Interviewer: How does an antibody grip a site where an exposed phenylalanine sits among charged side chains, with a patch of proline and tryptophan nearby? That is the problem posed by this glutaredoxin from a Eubacteriaceae bacterium.

The target is: MKKVTIYSADACPWCVRAKRLMDANDIKYDEIKLEFDSKEFDELVERTKMQTVPQIFFGDELIGGFPELQAIVDQGKFEEMIK

The starting antibody Fv is: VH: DVQLQESGPSLVKPSQTLSLTCSVTGDSIGLMRWSWIRKFPGNRLEYMGYVDVYDFAYYNPSLKSRISITRDTSKNQYYLDLNSVTTEDTATYYCANLRKDYWGQGTLVTVSA VL: DIVLTQSPATLSVTPGNSVSLSCRASQSVSDNLHWYQQKSHESPRLLIKYASERLSGIPSRFSGSGSGTDFTLSINSVETEDFGMYFCQQGKKLPTTFGGGTKLEIK

The two are predicted to dock like this:
């Protein structure tokens, strides 16, 4: 089973929504909460080219943000994609 | 080759709304976080807030909900509205992208009766 | 808010001499402290990020050190182009905050 990771920050409503969606669907995840300026985020952006949070990963695969997570959950594809 | 340019009034009367536009060329605003920062007489810098790719805006609590930051990606512009200004809002206003170290040249706005 | 206190407020120096500028944070910001230069009639320019990481194109005479609450920007052999304002900025917590600045001026 692939690990779910969310990169998040304070003052981020979409991060809250993503975590709420995962909690409601019994999806376990690790959270990496980022400071306003963050070396880890700088490196993440270099790899993913995604300039904002949340960024959600299944294993090493970037899923995207909240809209992409919502779509996976709504389509019933989470368990298939986490294998 | 990225340029940011502030535009708007240089003089605003107390109690009015200060409205500024940042025009961005050479990069798309739709993919990044864009900020407003001001420098008061005496060289004190204050971070005002940002707008992000999801149109979420963060505002410095010091501005007590007087502030609105919005964007229009079709024009590649983002905006500052600061309501109910006083003479204490006299400052040079900068638009900026702190991650990229992009800054506009700054525009002085004076609030005076 | 995290308060950054810069000292001295003004630093007068003869070109060729070296200087150190201090920034102290009201609480730990780890290494999440950045240094900007702002010359007259110019926008701020980032010199050092994360306490000690010099940006590309910044002369090697600029260096940063420190962590936690005490930070230093050092300029070895100041050149005439270096005169202006220097600000520290913490990026650990929102709102991000700036120090009051140090004016570097010719003696």
């Amino acid at each position: 089973m692939k690990k779910v990771t969310i990169y998040s920050a304070d003052a981020c409503p979409w991060c809250v929504r993503a975590k709420r969606l995962m909690d409601a669907n019994d999806i376990k995840y690790d959270e990496i909460k980022l400071e306003f300026d963050s070396k880890e985020f700088d490196e993440l952006v270099e790899r993913t080219k995604m300039q904002t949070v949340p960024q959600i990963f299944f294993g090493d695969e970037l899923i995207g943000g909240f809209p992409e997570l919502q779509a996976i959950v709504d389509q019933g594809k989470f368990e298939e994609m986490i294998k | 080759d990225v340029q940011l340019q502030e535009s708007g009034p240089s003089l605003v009367k107390p109690s009015q709304t200060l409205s500024l536009t940042c025009s961005v060329t050479g990069d798309s605003i739709g993919l990044m976080r864009w900020s407003w920062i001001r420098k008061f007489p005496g060289n004190r810098l204050e971070y005002m807030g940002y707008v992000d790719v999801y149109d979420f805006a963060y505002y410095n609590p010091s501005l007590k909900s007087r502030i609105s930051i919005t964007r229009d990606t079709s024009k590649n512009q983002y905006y500052l509205d600061l309501n109910s200004v006083t003479t204490e809002d006299t400052a040079t206003y900068y638009c900026a992208n702190l991650r990229k170290d992009y800054w506009g040249q700054g525009t002085l706005v004076t609030v005076s009766a | 808010d995290i308060v950054l206190t810069q000292s001295p407020a003004t630093l007068s120096v003869t070109p060729g001499n070296s200087v150190s500028l201090s920034c102290r944070a009201s609480q730990s910001v780890s290494d999440n402290l950045h240094w900007y230069q702002q010359k007259s009639h110019e926008s701020p320019r980032l010199l050092i990020k994360y306490a000690s990481e010099r940006l590309s194109g910044i002369p090697s005479r600029f260096s940063g050190s420190g962590s936690g609450t005490d930070f230093t920007l050092s300029i070895n052999s100041v050149e005439t182009e270096d005169f202006g304002m220097y600000f520290c900025q913490q990026g650990k917590k929102l709102p991000t905050t700036f120090g009051g600045g140090t004016k570097l001026e010719i003696k």

Designer: It has to cover nonpolar surface while finding partners for any charges it buries. All structures and binding effects here are computed estimates that experiments would have to confirm. H: and L: mark the antibody's heavy and light chains, target residues carry no prefix, and numbering is sequential along each chain. The parent is the best design so far.

Interviewer: The first mutant takes H:Tyr58 to Asp and L:Glu53 to Ile. The tyrosine rests against Ala11, and the glutamate forms a salt bridge with Lys39. What happens?

Designer: Computed binding goes down sharply, and no reliable pose emerges. Trading an aromatic ring for a charge beside nonpolar Ala11 may be costly, but the two swaps cannot be separated.

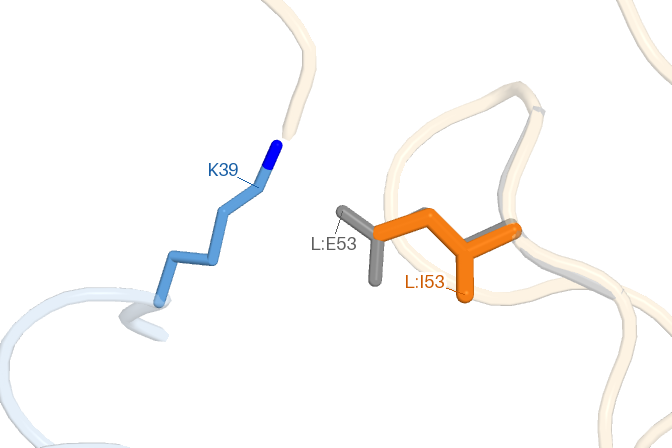
L:Glu53 to Ile near Lys39, overlaid on the parent's pose, with the old side chain gray, the new one orange and the target blue. In every panel, a dashed line is a polar contact in that particular model; some don't hold up in repeat predictions, and the text doesn't count them.

Interviewer: What about H:Arg33 to Met? The arginine lies against Phe36.

Designer: This is a better predicted binder and becomes the parent. Methionine keeps the Phe36 contact, and its backbone hydrogen-bonds to Gln51. H:Leu31 and H:Asp52 gain bonds to Gln51 and Thr52, respectively, though some aromatic contacts elsewhere are lost. A neutral, flexible side chain probably suits the phenyl ring's surroundings better than a partly buried charge.

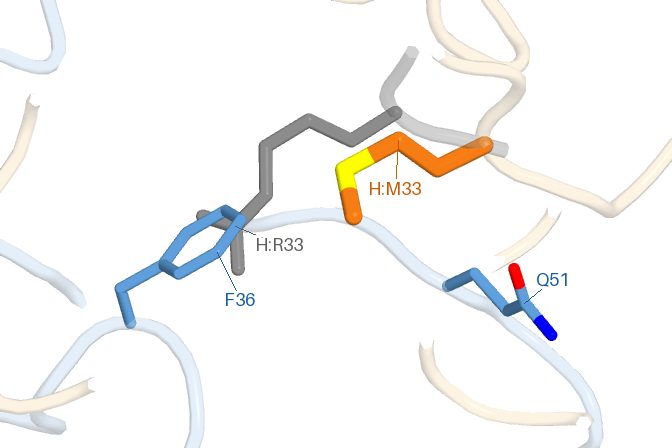
H:Arg33 to Met, with Phe36 and Gln51.

Interviewer: Next, H:Tyr54 to Gly with H:Asn97 to Ser. In this parent the tyrosine touches Met50, Thr52 and Pro67 and hydrogen-bonds to Glu68 and the Gly65 backbone. The asparagine bonds to Gln51.

Designer: The pair is predicted to weaken binding greatly, leaving no trustworthy pose. Glycine removes a broad contact surface and may loosen the loop, although the shorter serine could contribute too.

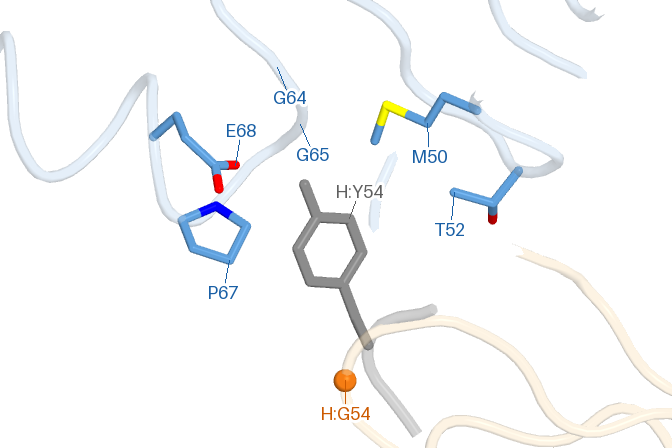
H:Tyr54 to Gly, overlaid on the parent's pose near Met50, Thr52, Gly65, Pro67 and Glu68.

Interviewer: And H:Asp52 to Tyr with L:Asn32 to Tyr? The aspartate hydrogen-bonds to Thr52, while the asparagine bonds to Glu35 and touches Ser38.

Designer: That mutant is a far poorer predicted binder and cannot be placed with confidence. Two small polar residues become bulky rings, so crowding and lost hydrogen bonds are plausible causes.

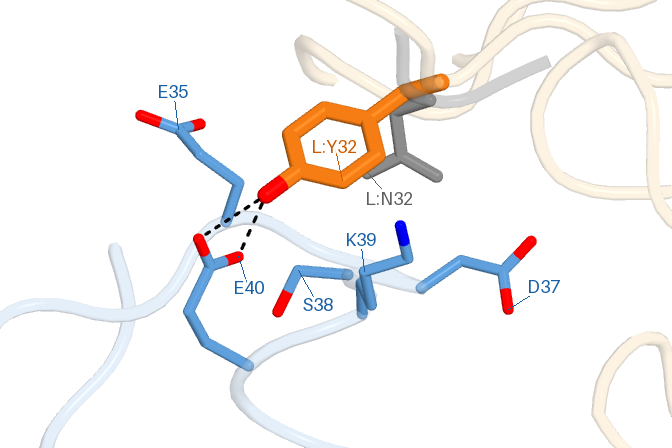
L:Asn32 to Tyr, with Glu35, Asp37, Ser38, Lys39 and Glu40.

Interviewer: H:Met32 contacts Gln51, and H:Leu98 only grazes Phe36. How do H:Met32 to Asp and H:Leu98 to Gln fare?

Designer: Computed binding goes up, and both swaps carry forward. The aspartate still meets Gln51, while the glutamine has no lasting target contact. H:Tyr54 regains a contact with Trp14, but the recently gained hydrogen bonds to Gln51 and Thr52 disappear. The contacts do not clearly explain the improvement.

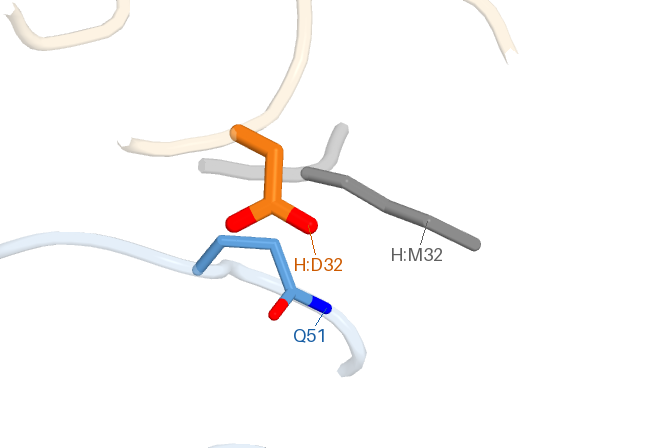
H:Met32 to Asp beside Gln51.

Interviewer: What does H:Phe56 to Leu do? That ring sits on Pro13.

Designer: It is predicted to be harmful, even though leucine touches both Pro13 and Trp14. A flat aromatic face often fits well against proline, and a branched side chain may fit less snugly despite reaching another neighbour.

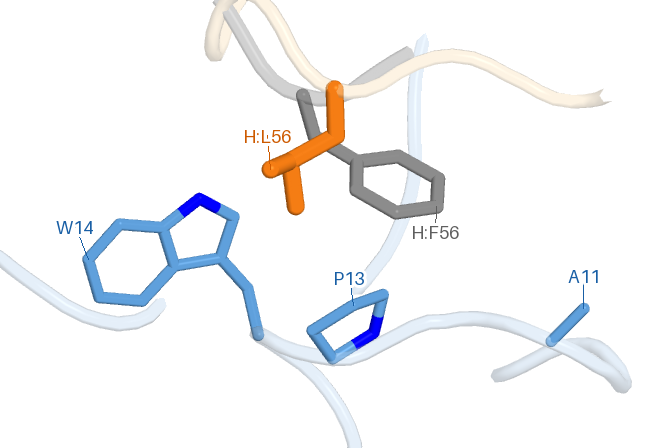
H:Phe56 to Leu, with Ala11, Pro13 and Trp14.

Interviewer: Now H:Leu31 to Lys with L:Glu53 to Thr. The leucine brushes Gln51, and the glutamate still pairs with Lys39.

Designer: Together they are predicted to strengthen binding, giving a new parent. The lysine remains only marginally in touch with Gln51, and the threonine makes no persistent contact. So that salt bridge appears dispensable, perhaps because water competes well for exposed charges. No new contact accounts for the gain.

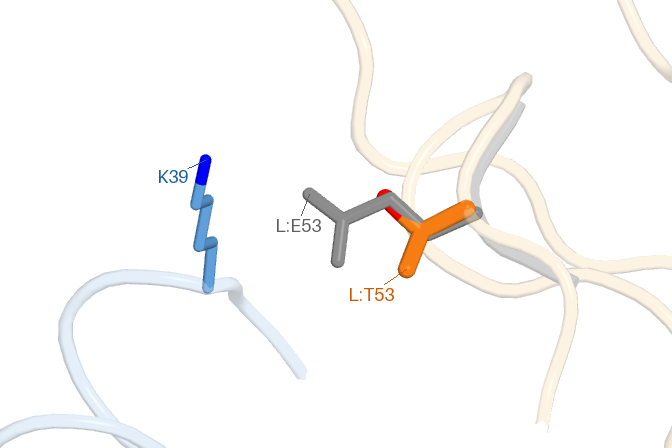
L:Glu53 to Thr beside Lys39.

Interviewer: L:Thr96 is another neighbour of Phe36. What comes of L:Thr96 to Lys?

Designer: Computed binding goes down steeply. The lysine forms a salt bridge with Asp37 but gives up Phe36, and Asp37 loses hydrogen bonds to L:His34 and the L:Gly91 backbone. The long, charged side chain probably disturbs the seating of this target loop by more than an ion pair can repay.

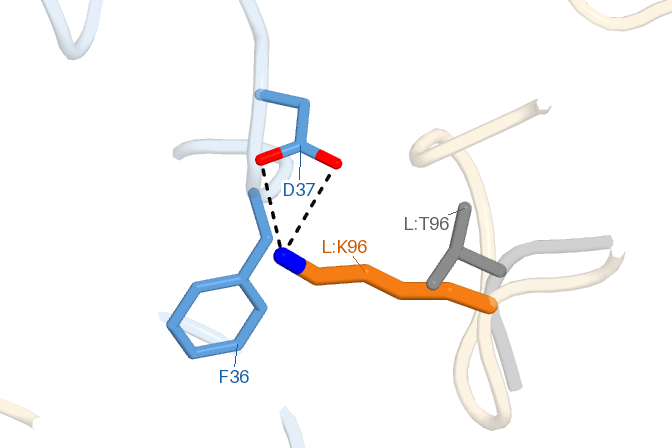
L:Thr96 to Lys, with Phe36 and Asp37.

Interviewer: Consider H:Tyr54 to Leu with L:Tyr50 to Glu. The first ring now touches Trp14 and Pro67. The second lies along Ser38, Lys39 and Asp42, hydrogen-bonding to that aspartate.

Designer: The combination is predicted to be very harmful, and no dependable pose results. Both rings are lost, and the glutamate might be repelled by Asp42, but either swap could be responsible.

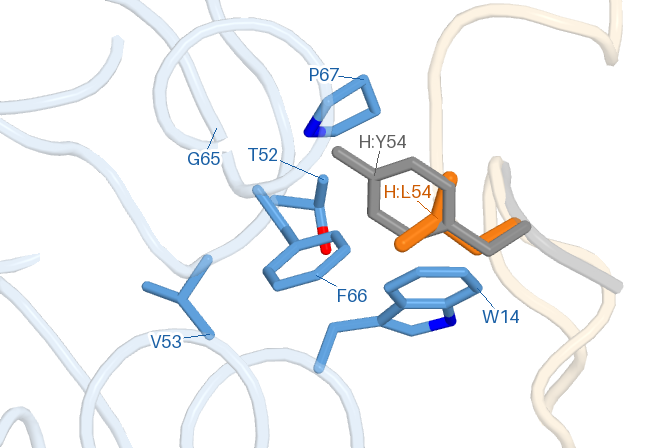
H:Tyr54 to Leu, overlaid on the parent's pose near Trp14, Thr52, Phe66 and Pro67.

Interviewer: How about H:Gly30 to Thr and L:Leu55 to Val? Neither original residue has a stable contact with the target.

Designer: They are predicted to be harmless, with no real gain, so the parent stays. Neither replacement engages the target, which probably explains the tolerance.

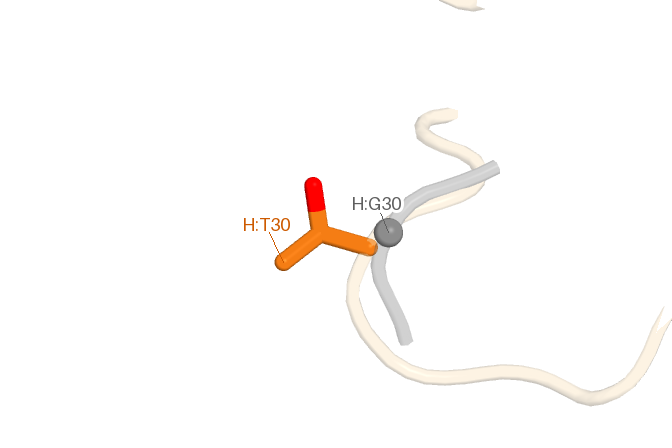
H:Gly30 to Thr, with no target residue close enough to draw.

Interviewer: H:Val53 leans on Thr52. What is predicted for H:Val53 to Glu?

Designer: A poorer predicted binder. The glutamate hydrogen-bonds to Thr52, and H:Arg99 gains a bond to the Gln51 backbone. Those bonds may not cover the cost of losing valine's nonpolar fit and pulling water away from a carboxylate.

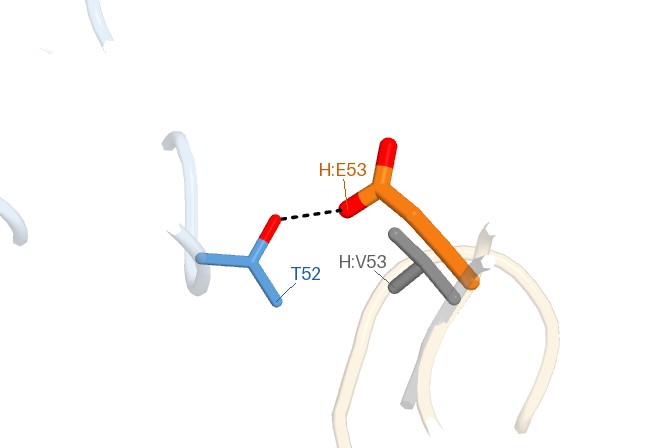
H:Val53 to Glu beside Thr52.

Interviewer: And the opposite charge beside Thr52, H:Val53 to Arg, together with H:Tyr58 to Ser at the Ala11 contact?

Designer: Computed binding goes down a long way. Arginine still touches Thr52, but serine no longer holds Ala11. The predictions are consistent with a preference for a compact, neutral residue at H:53 and a ring at H:58, though this mutant isolates neither.

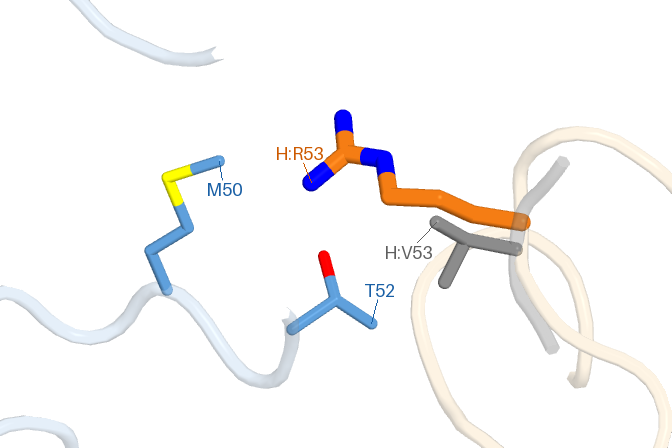
H:Val53 to Arg, with Met50 and Thr52.

Interviewer: Take H:Phe56 to His with L:Gly91 to Phe. In this parent H:Phe56 covers Ala11 and Pro13, and the glycine bonds backbone to backbone with Phe36 and Asp37.

Designer: These swaps are predicted to weaken binding severely, with no convincing pose. Glycine lets two backbones approach closely, so a large ring there may push the target loop away. The more polar histidine could add to the loss.

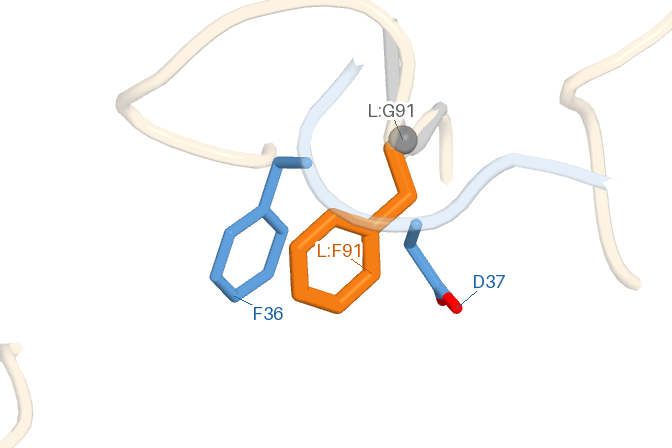
L:Gly91 to Phe, overlaid on the parent's pose near Phe36 and Asp37.

Interviewer: Back at H:Met33, which contacts Phe36, what does H:Met33 to Ile give?

Designer: Computed binding is about level, and methionine stays. Isoleucine touches Thr52 instead of Phe36, while H:Arg99 gains a bond to the Gln51 backbone. This suggests that the earlier benefit comes more from replacing arginine with something nonpolar than from methionine's particular shape.

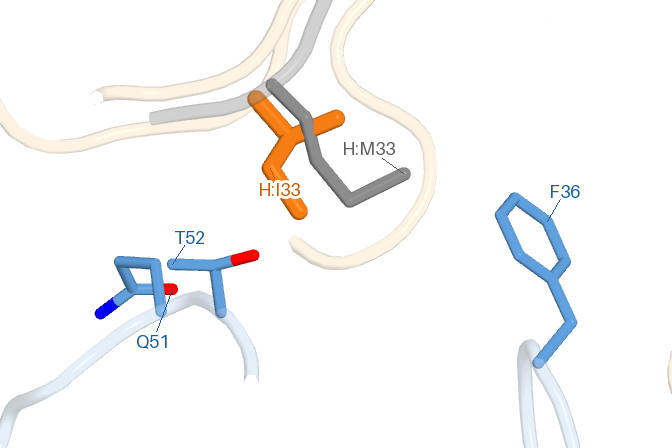
H:Met33 to Ile, with Phe36, Gln51 and Thr52.

Interviewer: H:Tyr54 to Phe removes the hydroxyl from the ring touching Trp14 and Pro67. What follows?

Designer: It is predicted to weaken binding. Phenylalanine keeps Trp14 but loses Pro67. The hydroxyl may help position the ring or extend its reach, although it has no steady hydrogen bond to the target in this parent.

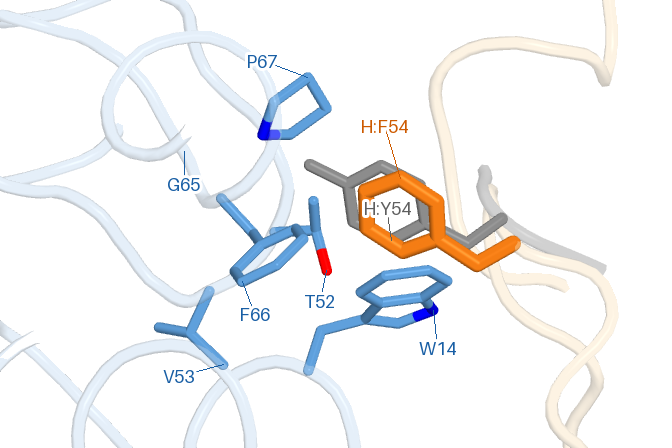
H:Tyr54 to Phe near Trp14, Thr52, Gly65, Phe66 and Pro67.

Interviewer: Then H:Asp32 to Asn, at the Gln51 contact, with H:Phe56 to Tyr, over Ala11 and Pro13?

Designer: This mutant is a poorer predicted binder. Asparagine retains Gln51, and tyrosine meets Pro13 and Trp14 while leaving Ala11. Either the lost charge or the shifted ring might matter, even though both swaps are chemically modest.

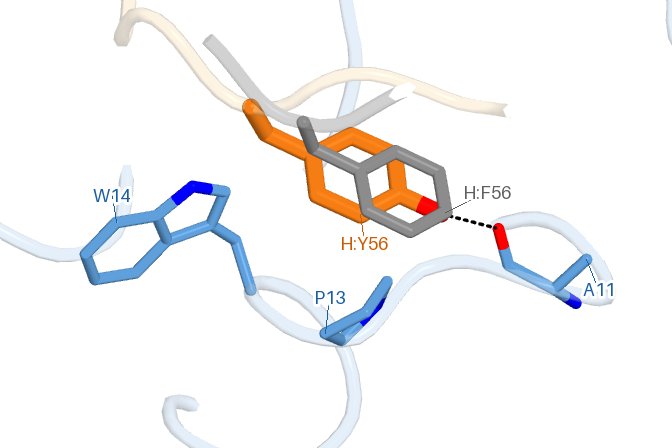
H:Phe56 to Tyr, with Ala11, Pro13 and Trp14.

Interviewer: H:Tyr50 sits against Phe36. How does H:Tyr50 to Gln compare?

Designer: It is predicted to be very harmful. Glutamine makes no sustained target contact, and although H:Tyr58 now reaches Phe36, L:Gly91 loses its backbone bonds to Phe36 and Asp37. H:Tyr50 probably forms a pocket wall that holds the target loop against the light chain.

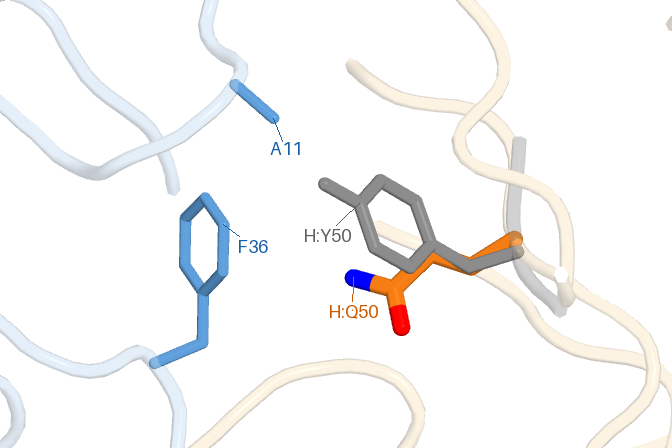
H:Tyr50 to Gln, with Ala11 and Phe36.

Interviewer: And H:Asp101 to Asn, where the aspartate has no regular contact with the target?

Designer: Computed binding is essentially unchanged, so the parent stands. Asparagine also stays clear of the target. H:Arg99 gains a contact with Phe41, and L:His34 loses a hydrogen bond to Asp37. Several poorer mutants lose that same bond, so its loss alone is unlikely to explain them.

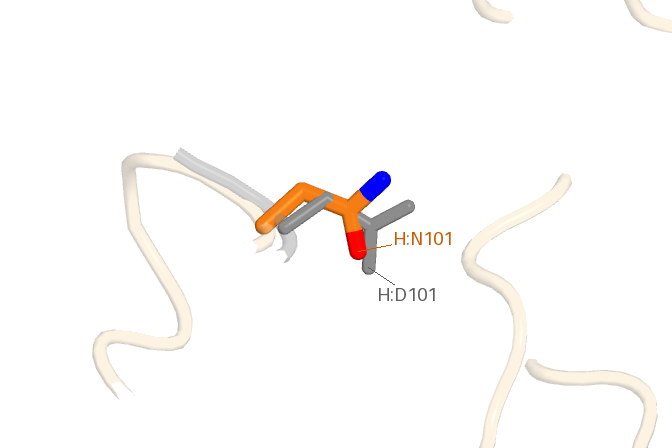
H:Asp101 to Asn, with no target residue near enough to show.

Interviewer: Which design is best overall?

Designer: The one carrying H:Leu31 to Lys, H:Met32 to Asp, H:Arg33 to Met, H:Leu98 to Gln and L:Glu53 to Thr. It is a far better predicted binder than the start, with moderate confidence in its modelled interface.

Its sequence is: VH: DVQLQESGPSLVKPSQTLSLTCSVTGDSIGKDMWSWIRKFPGNRLEYMGYVDVYDFAYYNPSLKSRISITRDTSKNQYYLDLNSVTTEDTATYYCANQRKDYWGQGTLVTVSA VL: DIVLTQSPATLSVTPGNSVSLSCRASQSVSDNLHWYQQKSHESPRLLIKYASTRLSGIPSRFSGSGSGTDFTLSINSVETEDFGMYFCQQGKKLPTTFGGGTKLEIK

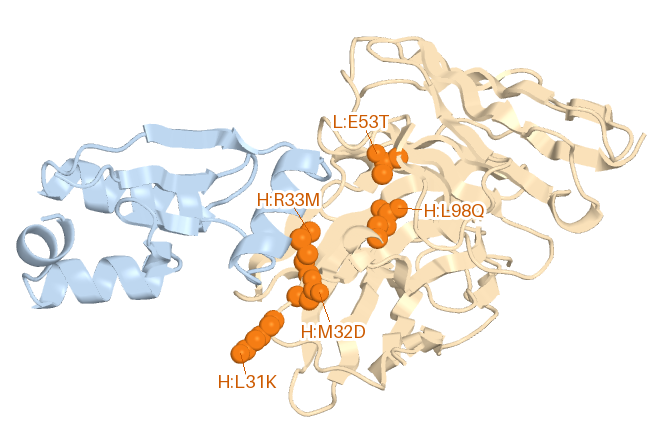
The whole final complex, with the target pale blue, the binder pale orange and side chains that differ from the start as orange spheres.

Interviewer: So what does this target want from a binder?

Designer: The predictions favor an uncharged pocket around Phe36, built from aromatic H:Tyr50, methionine or isoleucine at H:33, L:Leu94 and small L:Thr96. Beside it, L:Gly91 pairs with the backbone of the target loop. Polar partners meet the surrounding acids: L:Asn32 and L:Lys92 at Glu35, L:His34 at Asp37, and H:Arg99, L:Lys49 and L:Tyr50 at Asp42. No single swap tests those polar partners individually.

On the neighbouring patch, the predictions favor tyrosine at H:54 against Trp14 and Pro67, phenylalanine at H:56 against Pro13, valine at H:53 against Thr52, and probably tyrosine at H:58 against Ala11. Positions with little target contact generally allow more freedom.

They argue against putting charge into the Phe36 pocket or at H:53, stripping out the contacting rings and, less certainly, adding bulk at L:91, L:32 or H:52. A new hydrogen bond or salt bridge is not expected to help here if it displaces a close nonpolar fit.